Side-chain swaps in a nanobody against a SnoaL-like protein

The target was a SnoaL-like domain-containing protein from Ktedonobacter.

Target sequence: MSVAENKKKVLALYKAFNERDLAEIEQVFAESFVDHSTPEQAVGPEGVRTYFAMLYDAIPDLRITIDDLVAEGDRVVIRTSWRGTYAESKEAVYRSMIQIFHVGQGKIQGEWNEGGDLLPKD

Starting nanobody, numbered sequentially along the chain: QVQLQESGGGLVQAGGSLRLSCAASEHSVGIDAPGWFRQAPGKEREFVAAIAWRSGSTYYADSVKGRFTISRDNAKRTQYLQMSSLKPEDTAVYYCAAMVIDIRGGQFRLHFYWGQGTQVTVSS

Here is the predicted structure of the unmutated complex.
Amino acid sequence: MSVAENKKKVLALYKAFNERDLAEIEQVFAESFVDHSTPEQAVGPEGVRTYFAMLYDAIPDLRITIDDLVAEGDRVVIRTSWRGTYAESKEAVYRSMIQIFHVGQGKIQGEWNEGGDLLPKD
Amino acid sequence: QVQLQESGGGLVQAGGSLRLSCAASEHSVGIDAPGWFRQAPGKEREFVAAIAWRSGSTYYADSVKGRFTISRDNAKRTQYLQMSSLKPEDTAVYYCAAMVIDIRGGQFRLHFYWGQGTQVTVSS
Repeated sequence: MSVAENKKKVLALYKAFNERDLAEIEQVFAESFVDHSTPEQAVGPEGVRTYFAMLYDAIPDLRITIDDLVAEGDRVVIRTSWRGTYAESKEAVYRSMIQIFHVGQGKIQGEWNEGGDLLPKD
Repeated sequence: QVQLQESGGGLVQAGGSLRLSCAASEHSVGIDAPGWFRQAPGKEREFVAAIAWRSGSTYYADSVKGRFTISRDNAKRTQYLQMSSLKPEDTAVYYCAAMVIDIRGGQFRLHFYWGQGTQVTVSS
């Protein structure tokens, strides 16, 4: 697939996330999908769907905005902002993420991610 | 900091039942996504079941639907996996898992906690 098609696949993921389209979310991930930053918790599309459903439960209005997107070869790098209201406390919450997706054969094959407190300030 | 303690594993005949328990040792608020995974020898860890803490909605892998039931006791911060009609294919180490959402100063972080695992062996 072209770089342009790889970018569209990743954009479609976040559109589906914001629209709560869990079936579409599952369709974009390969059965062998691995989150290399969380390898014990990567379980292909079913695990991804389950984690997103739990996020929606805890932060029902959670939305992701795309801040930057760069792609080359079979890699797509995206910077995102995550905003919502934590349902239990009603507090507004935010996180910033950088993700690198490996896209092959028309599906997301792998991911690396960094965000939150991954780089503590001294 | 959350620690998860599994119990209830063991050896059981095919067609039998077991109930797994998972208790959180930390009293912090927000065990938001308790769940179970399993790993058979030589296979990848796979999702089994999860229960949404706030809504109580349940989710199951297709391989266990109708046979396994996940539940929780919020007062005890304990989740349970009732396994029925067990098959030799259910033999695995079963891991309790939780996703905890920690908010602080308008930011949130996801913390993933795993138990040590409990062996379930189903003999034919």

Every structure and outcome below was computed, and none was confirmed by experiment.

The first mutant combined S to N at position 55, I to P at 103 and F to R at 108. Predicted binding was far weaker, with no reliable pose. In CDR2, S55 had hydrogen-bonded to the target's D57. In CDR3, I103 had rested on target Y86, E91 and V93, and F108 among target I59, L62, W82, V93, Y94 and R95. Arginine probably suited that largely nonpolar site poorly, though no swap was isolated.

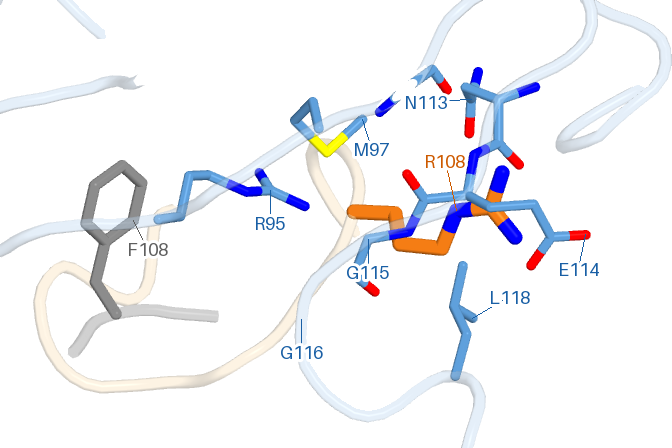
F to R at 108, overlaid on the parent's pose near target R95, M97 and L118, with the old side chain gray, the new orange and the target blue. Throughout, dashed lines are the polar contacts of just the one model drawn; some don't hold up in repeat predictions, and the text doesn't count them.

Applied together, I to E at position 101, F to E at 108 and R to Y at 109 were predicted to be highly detrimental. The binder could not be placed with confidence. I101 had lain against the target's I59 and Y86, and R109 had formed a salt bridge with its D117. Putting two carboxylates on nonpolar surface was a plausible cause, since charges are costly to strip of water.

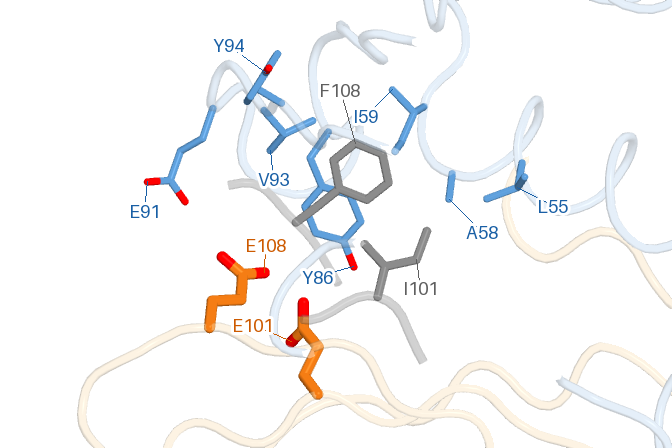
F to E at 108 and I to E at 101, overlaid on the parent's pose near target I59, Y86 and V93.

Y to T at position 59, I to S at 103 and F to H at 112 made the modelled binder bind worse. Y59 had covered the target's A53 and M54, whereas threonine only grazed its R49 and T50. S103 kept target Y86 and hydrogen-bonded to target S89, but lost E91 and V93. H112 left the target's Y51 for a hydrogen bond with its E40. The new polar bonds apparently did not repay the lost packing.

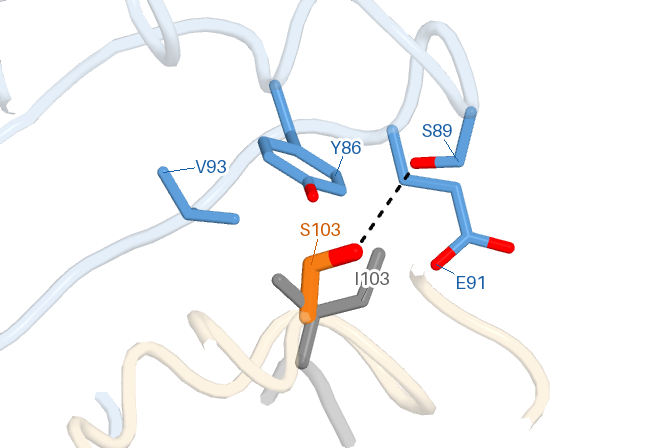
I to S at 103, with target Y86, S89, E91 and V93.

S to G at position 55, alone, was a large predicted setback and left the pose uncertain. Serine had engaged the target's helical D57 through both backbone and side chain. Glycine lacks the hydroxyl and makes a loop more flexible, and either change could have undone this anchor.

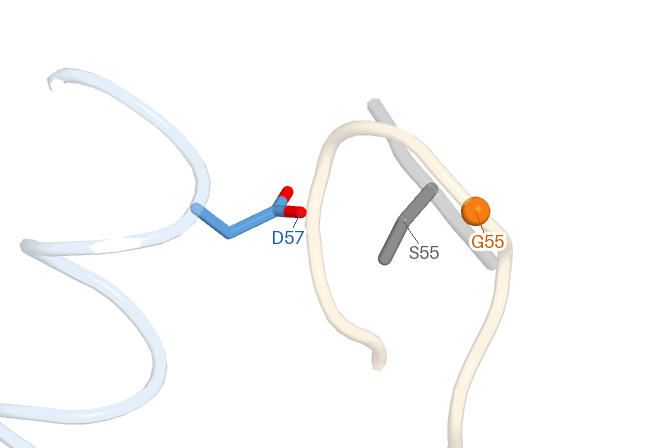
S to G at 55, beside target D57.

With G to D at position 30, R to Q at 109 and L to P at 110, the predicted hold was far firmer than that of the parent sequence. In CDR1, position 30 made no stable contact before or after. Q109 gave up the salt bridge to target D117 and only brushed target R95, G115 and G116, while P110 kept leucine's contacts with target L55 and R95. These contacts did not explain the gain, although proline may have stiffened CDR3. This mutant became the parent sequence.

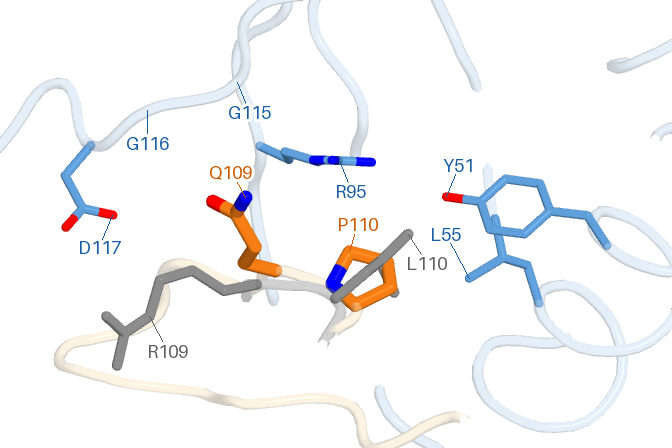
L to P at 110 and R to Q at 109, with target L55, R95 and D117.

For A to L at position 52, the computed verdict was strongly detrimental. Alanine in CDR2 had sat against the target's M54 and D57. Leucine also reached its A53, but the binder shifted: D32 lost target Y86 and Y59 lost target M54, while I101 gained helix contacts. The extra bulk apparently displaced this parent's fit.

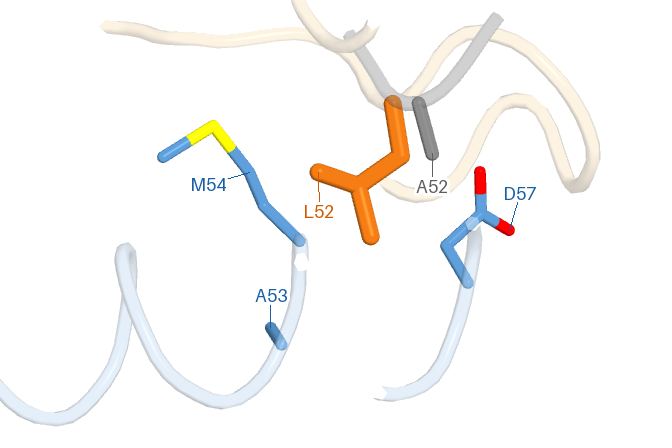
A to L at 52, with target A53, M54 and D57.

Binding after R to Y at position 54 was predicted to be far weaker, and no dependable pose emerged. R54 had touched the target's A87 and made hydrogen bonds with its D57, including one to the backbone. A rigid, neutral ring probably could not replace a flexible, positive hydrogen-bond donor in this acidic region.

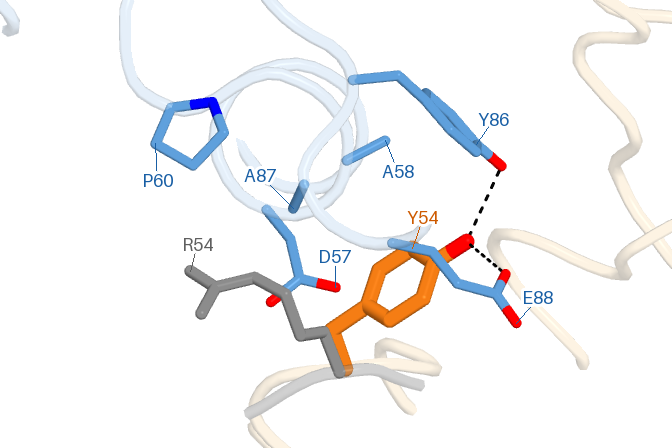
R to Y at 54, near target D57, A87 and E88.

Together, I to F at position 51, S to Y at 55 and F to W at 108 were predicted to be very harmful, leaving no trustworthy placement. I51 had only skimmed the target's M54, but S55 had bonded to its D57, and F108 had both filled the site by its W82 and paired backbones with its Y94. All three side chains grew, so crowding was plausible, though its source was unresolved.

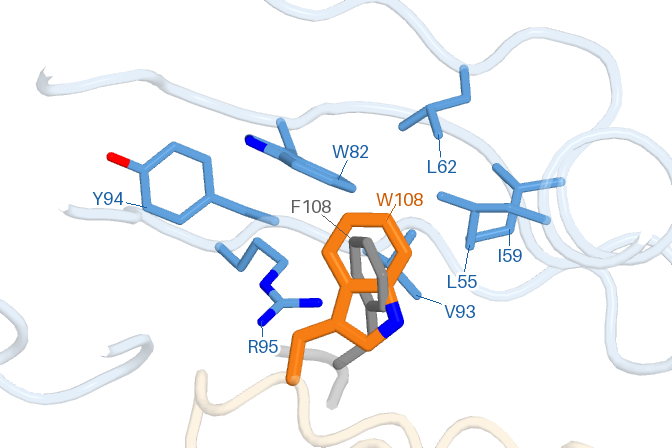
F to W at 108, among target I59, W82, V93 and Y94.

S to Y at position 55, G to R at 106 and P to R at 110 made the binder bind far worse in the prediction, again without a settled pose. G106 had shared a backbone hydrogen bond with the target's strand residue Y94, and P110 had touched its L55 and R95. Arginine at 110 might have repelled R95, but the loss of S55 could have been enough alone.

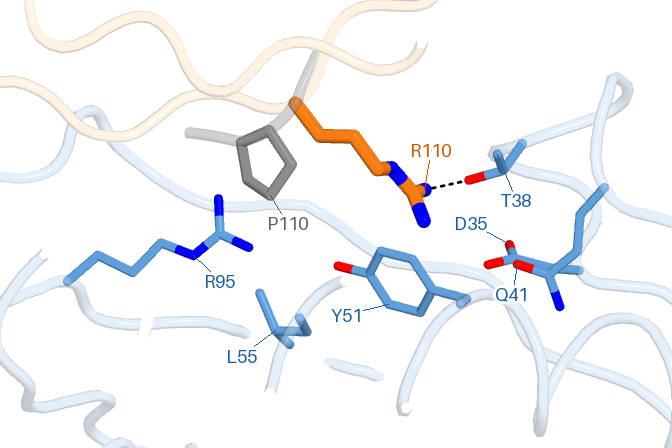
P to R at 110, near target Y51, L55 and R95.

W to S at position 53 was a predicted improvement. Both residues made only glancing contact with the target's D57, so the contacts offered no explanation. Removing a large, little-used ring may have helped CDR2 settle. The swap was carried forward.

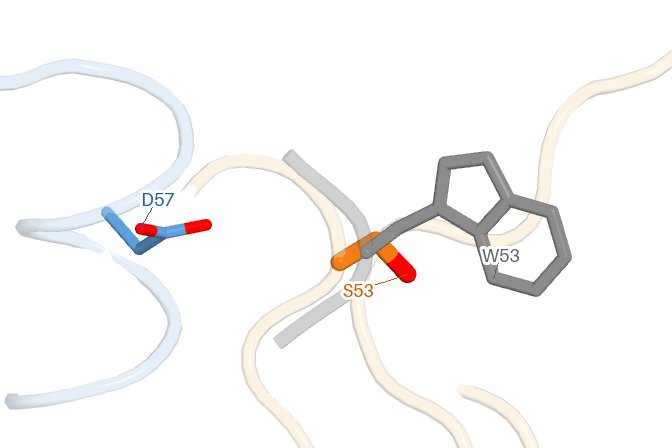
W to S at 53, beside target D57.

When A to L at position 52 was tried on the new parent sequence, the modelled hold was far looser. Leucine again added the target's A53 to M54 and D57, and again the pose moved. Binder framework residues E44 and R45 lost target V43 and E40, respectively. A smaller neighbor at 53 had evidently not made room.

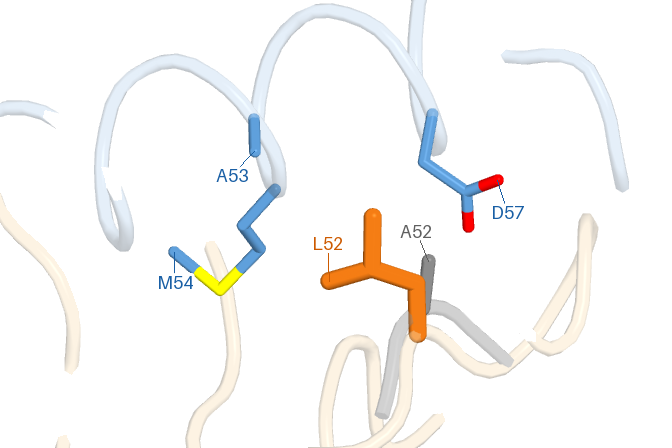
A to L at 52, against target A53, M54 and D57.

For A to L at position 52 combined with M to F at 99 and Q to L at 107, the computed verdict was roughly neutral. L52 made the same contacts as before, and F99 kept methionine's contacts with the target's Y51, M54 and L55. Q107 had touched target D117, and leucine added Y94 and L119. One or both CDR3 swaps apparently offset the cost of L52. The parent sequence was retained.

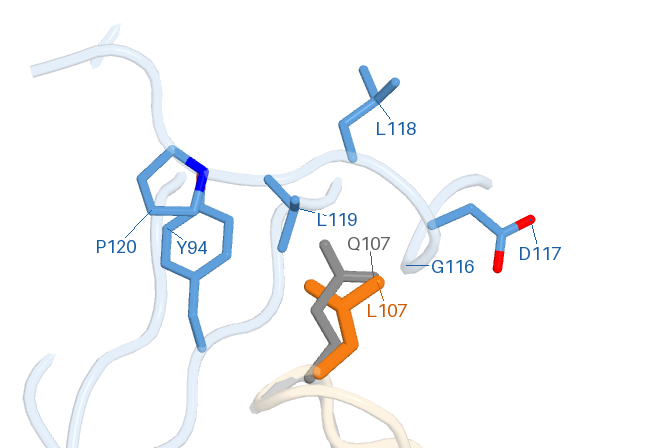
Q to L at 107, with target Y94, D117, L118 and L119.

Binding after Q to L at position 107 alone was predicted to be far weaker. The pose shifted, and leucine lost the target's D117 and scarcely reached its R95. The broader packing seen in the previous mutant therefore seemed to depend on the accompanying swaps.

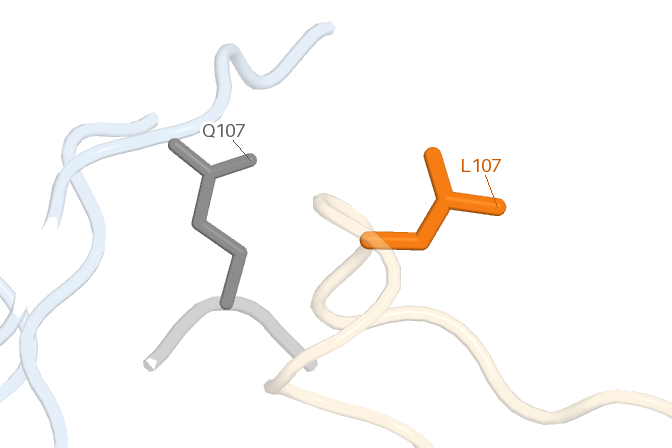
Q to L at 107, with the old binder overlaid on the new pose and no target residue near enough to draw.

Applied together, M to F at position 99, D to L at 102 and Q to L at 107 were predicted to be beneficial. F99 stayed on the target's Y51, M54 and L55. D102 had lacked a stable partner, whereas leucine met target L119, and L107 moved from target D117 to Y94 and L118. Binder R104 gained a hydrogen bond to the backbone of target L118, although binder A50, A52 and Y59 lost target M54. Nonpolar packing on the target's leucine-bearing loop plausibly helped, but no single swap could be credited. This mutant became the parent sequence.

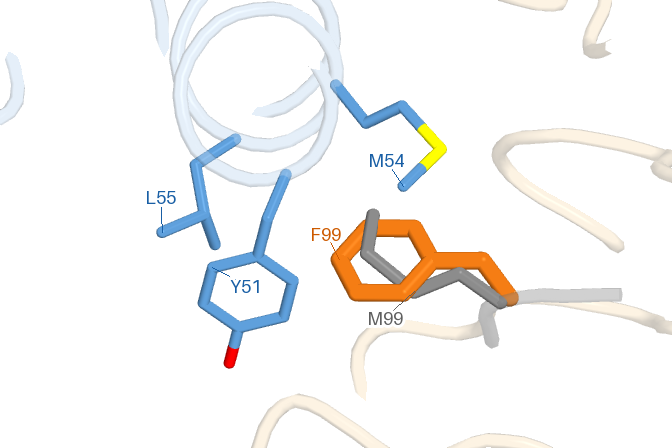
M to F at 99, with target Y51, M54 and L55.

S to K at position 28, D to T at 30 and A to L at 52 left predicted binding about the same. Position 28 remained without a stable contact. T30 touched the target's E88, removing a close pairing of like charges. Alanine at 52 had touched only target D57, and leucine added A53 and M54. Both mutants that tolerated L52 carried F99 and L107, which suggested that the room at 52 depended on CDR3. The swaps were not kept.

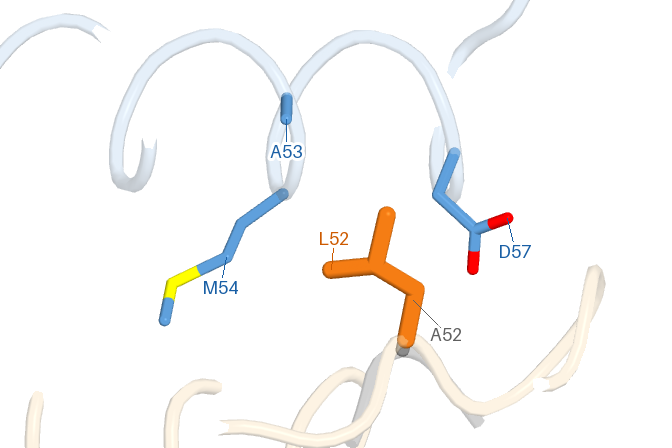
A to L at 52, next to target A53, M54 and D57.

The best design overall carried D30, S53, F99, L102, L107, Q109 and P110, and its predicted binding was far better than that of the starting nanobody.

Final sequence: QVQLQESGGGLVQAGGSLRLSCAASEHSVDIDAPGWFRQAPGKEREFVAAIASRSGSTYYADSVKGRFTISRDNAKRTQYLQMSSLKPEDTAVYYCAAFVILIRGGLFQPHFYWGQGTQVTVSS

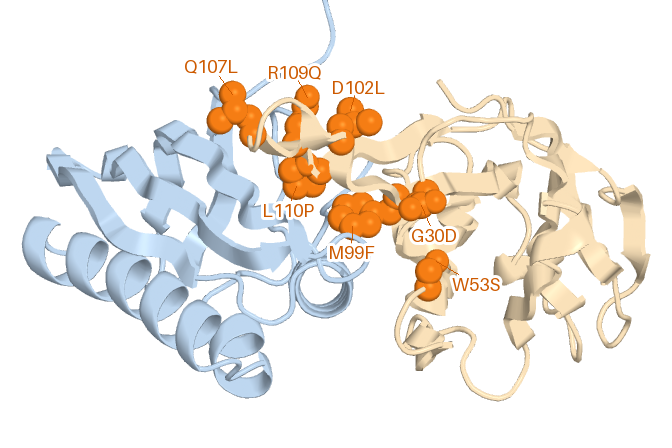
The final complex, with the target pale blue, the binder pale orange and the side chains that differ from the start as orange spheres.

The predictions favored a polar anchor in CDR2, with R54 and S55 hydrogen-bonding to the target's D57. In CDR3 they favored nonpolar side chains: F99 and P110 on the target's Y51 and L55, I101 and I103 around its Y86, and F108 among its I59, L62, W82 and V93. The backbones of binder G106 and F108 paired with target Y94. L102 and L107 covered the target's L118 and L119, although L107 was tolerated only in mutants that also carried F99. A small serine was preferred to tryptophan at binder position 53, and the salt bridge from 109 was dispensable.

The predictions argued against replacing R54 or S55, and against enlarging A52 or introducing L107 without supporting swaps. Less certainly, because the swaps came in groups, they disfavored charge at binder positions 101, 108 and 110, and trading the packing at 59, 103 and 112 for smaller, polar side chains.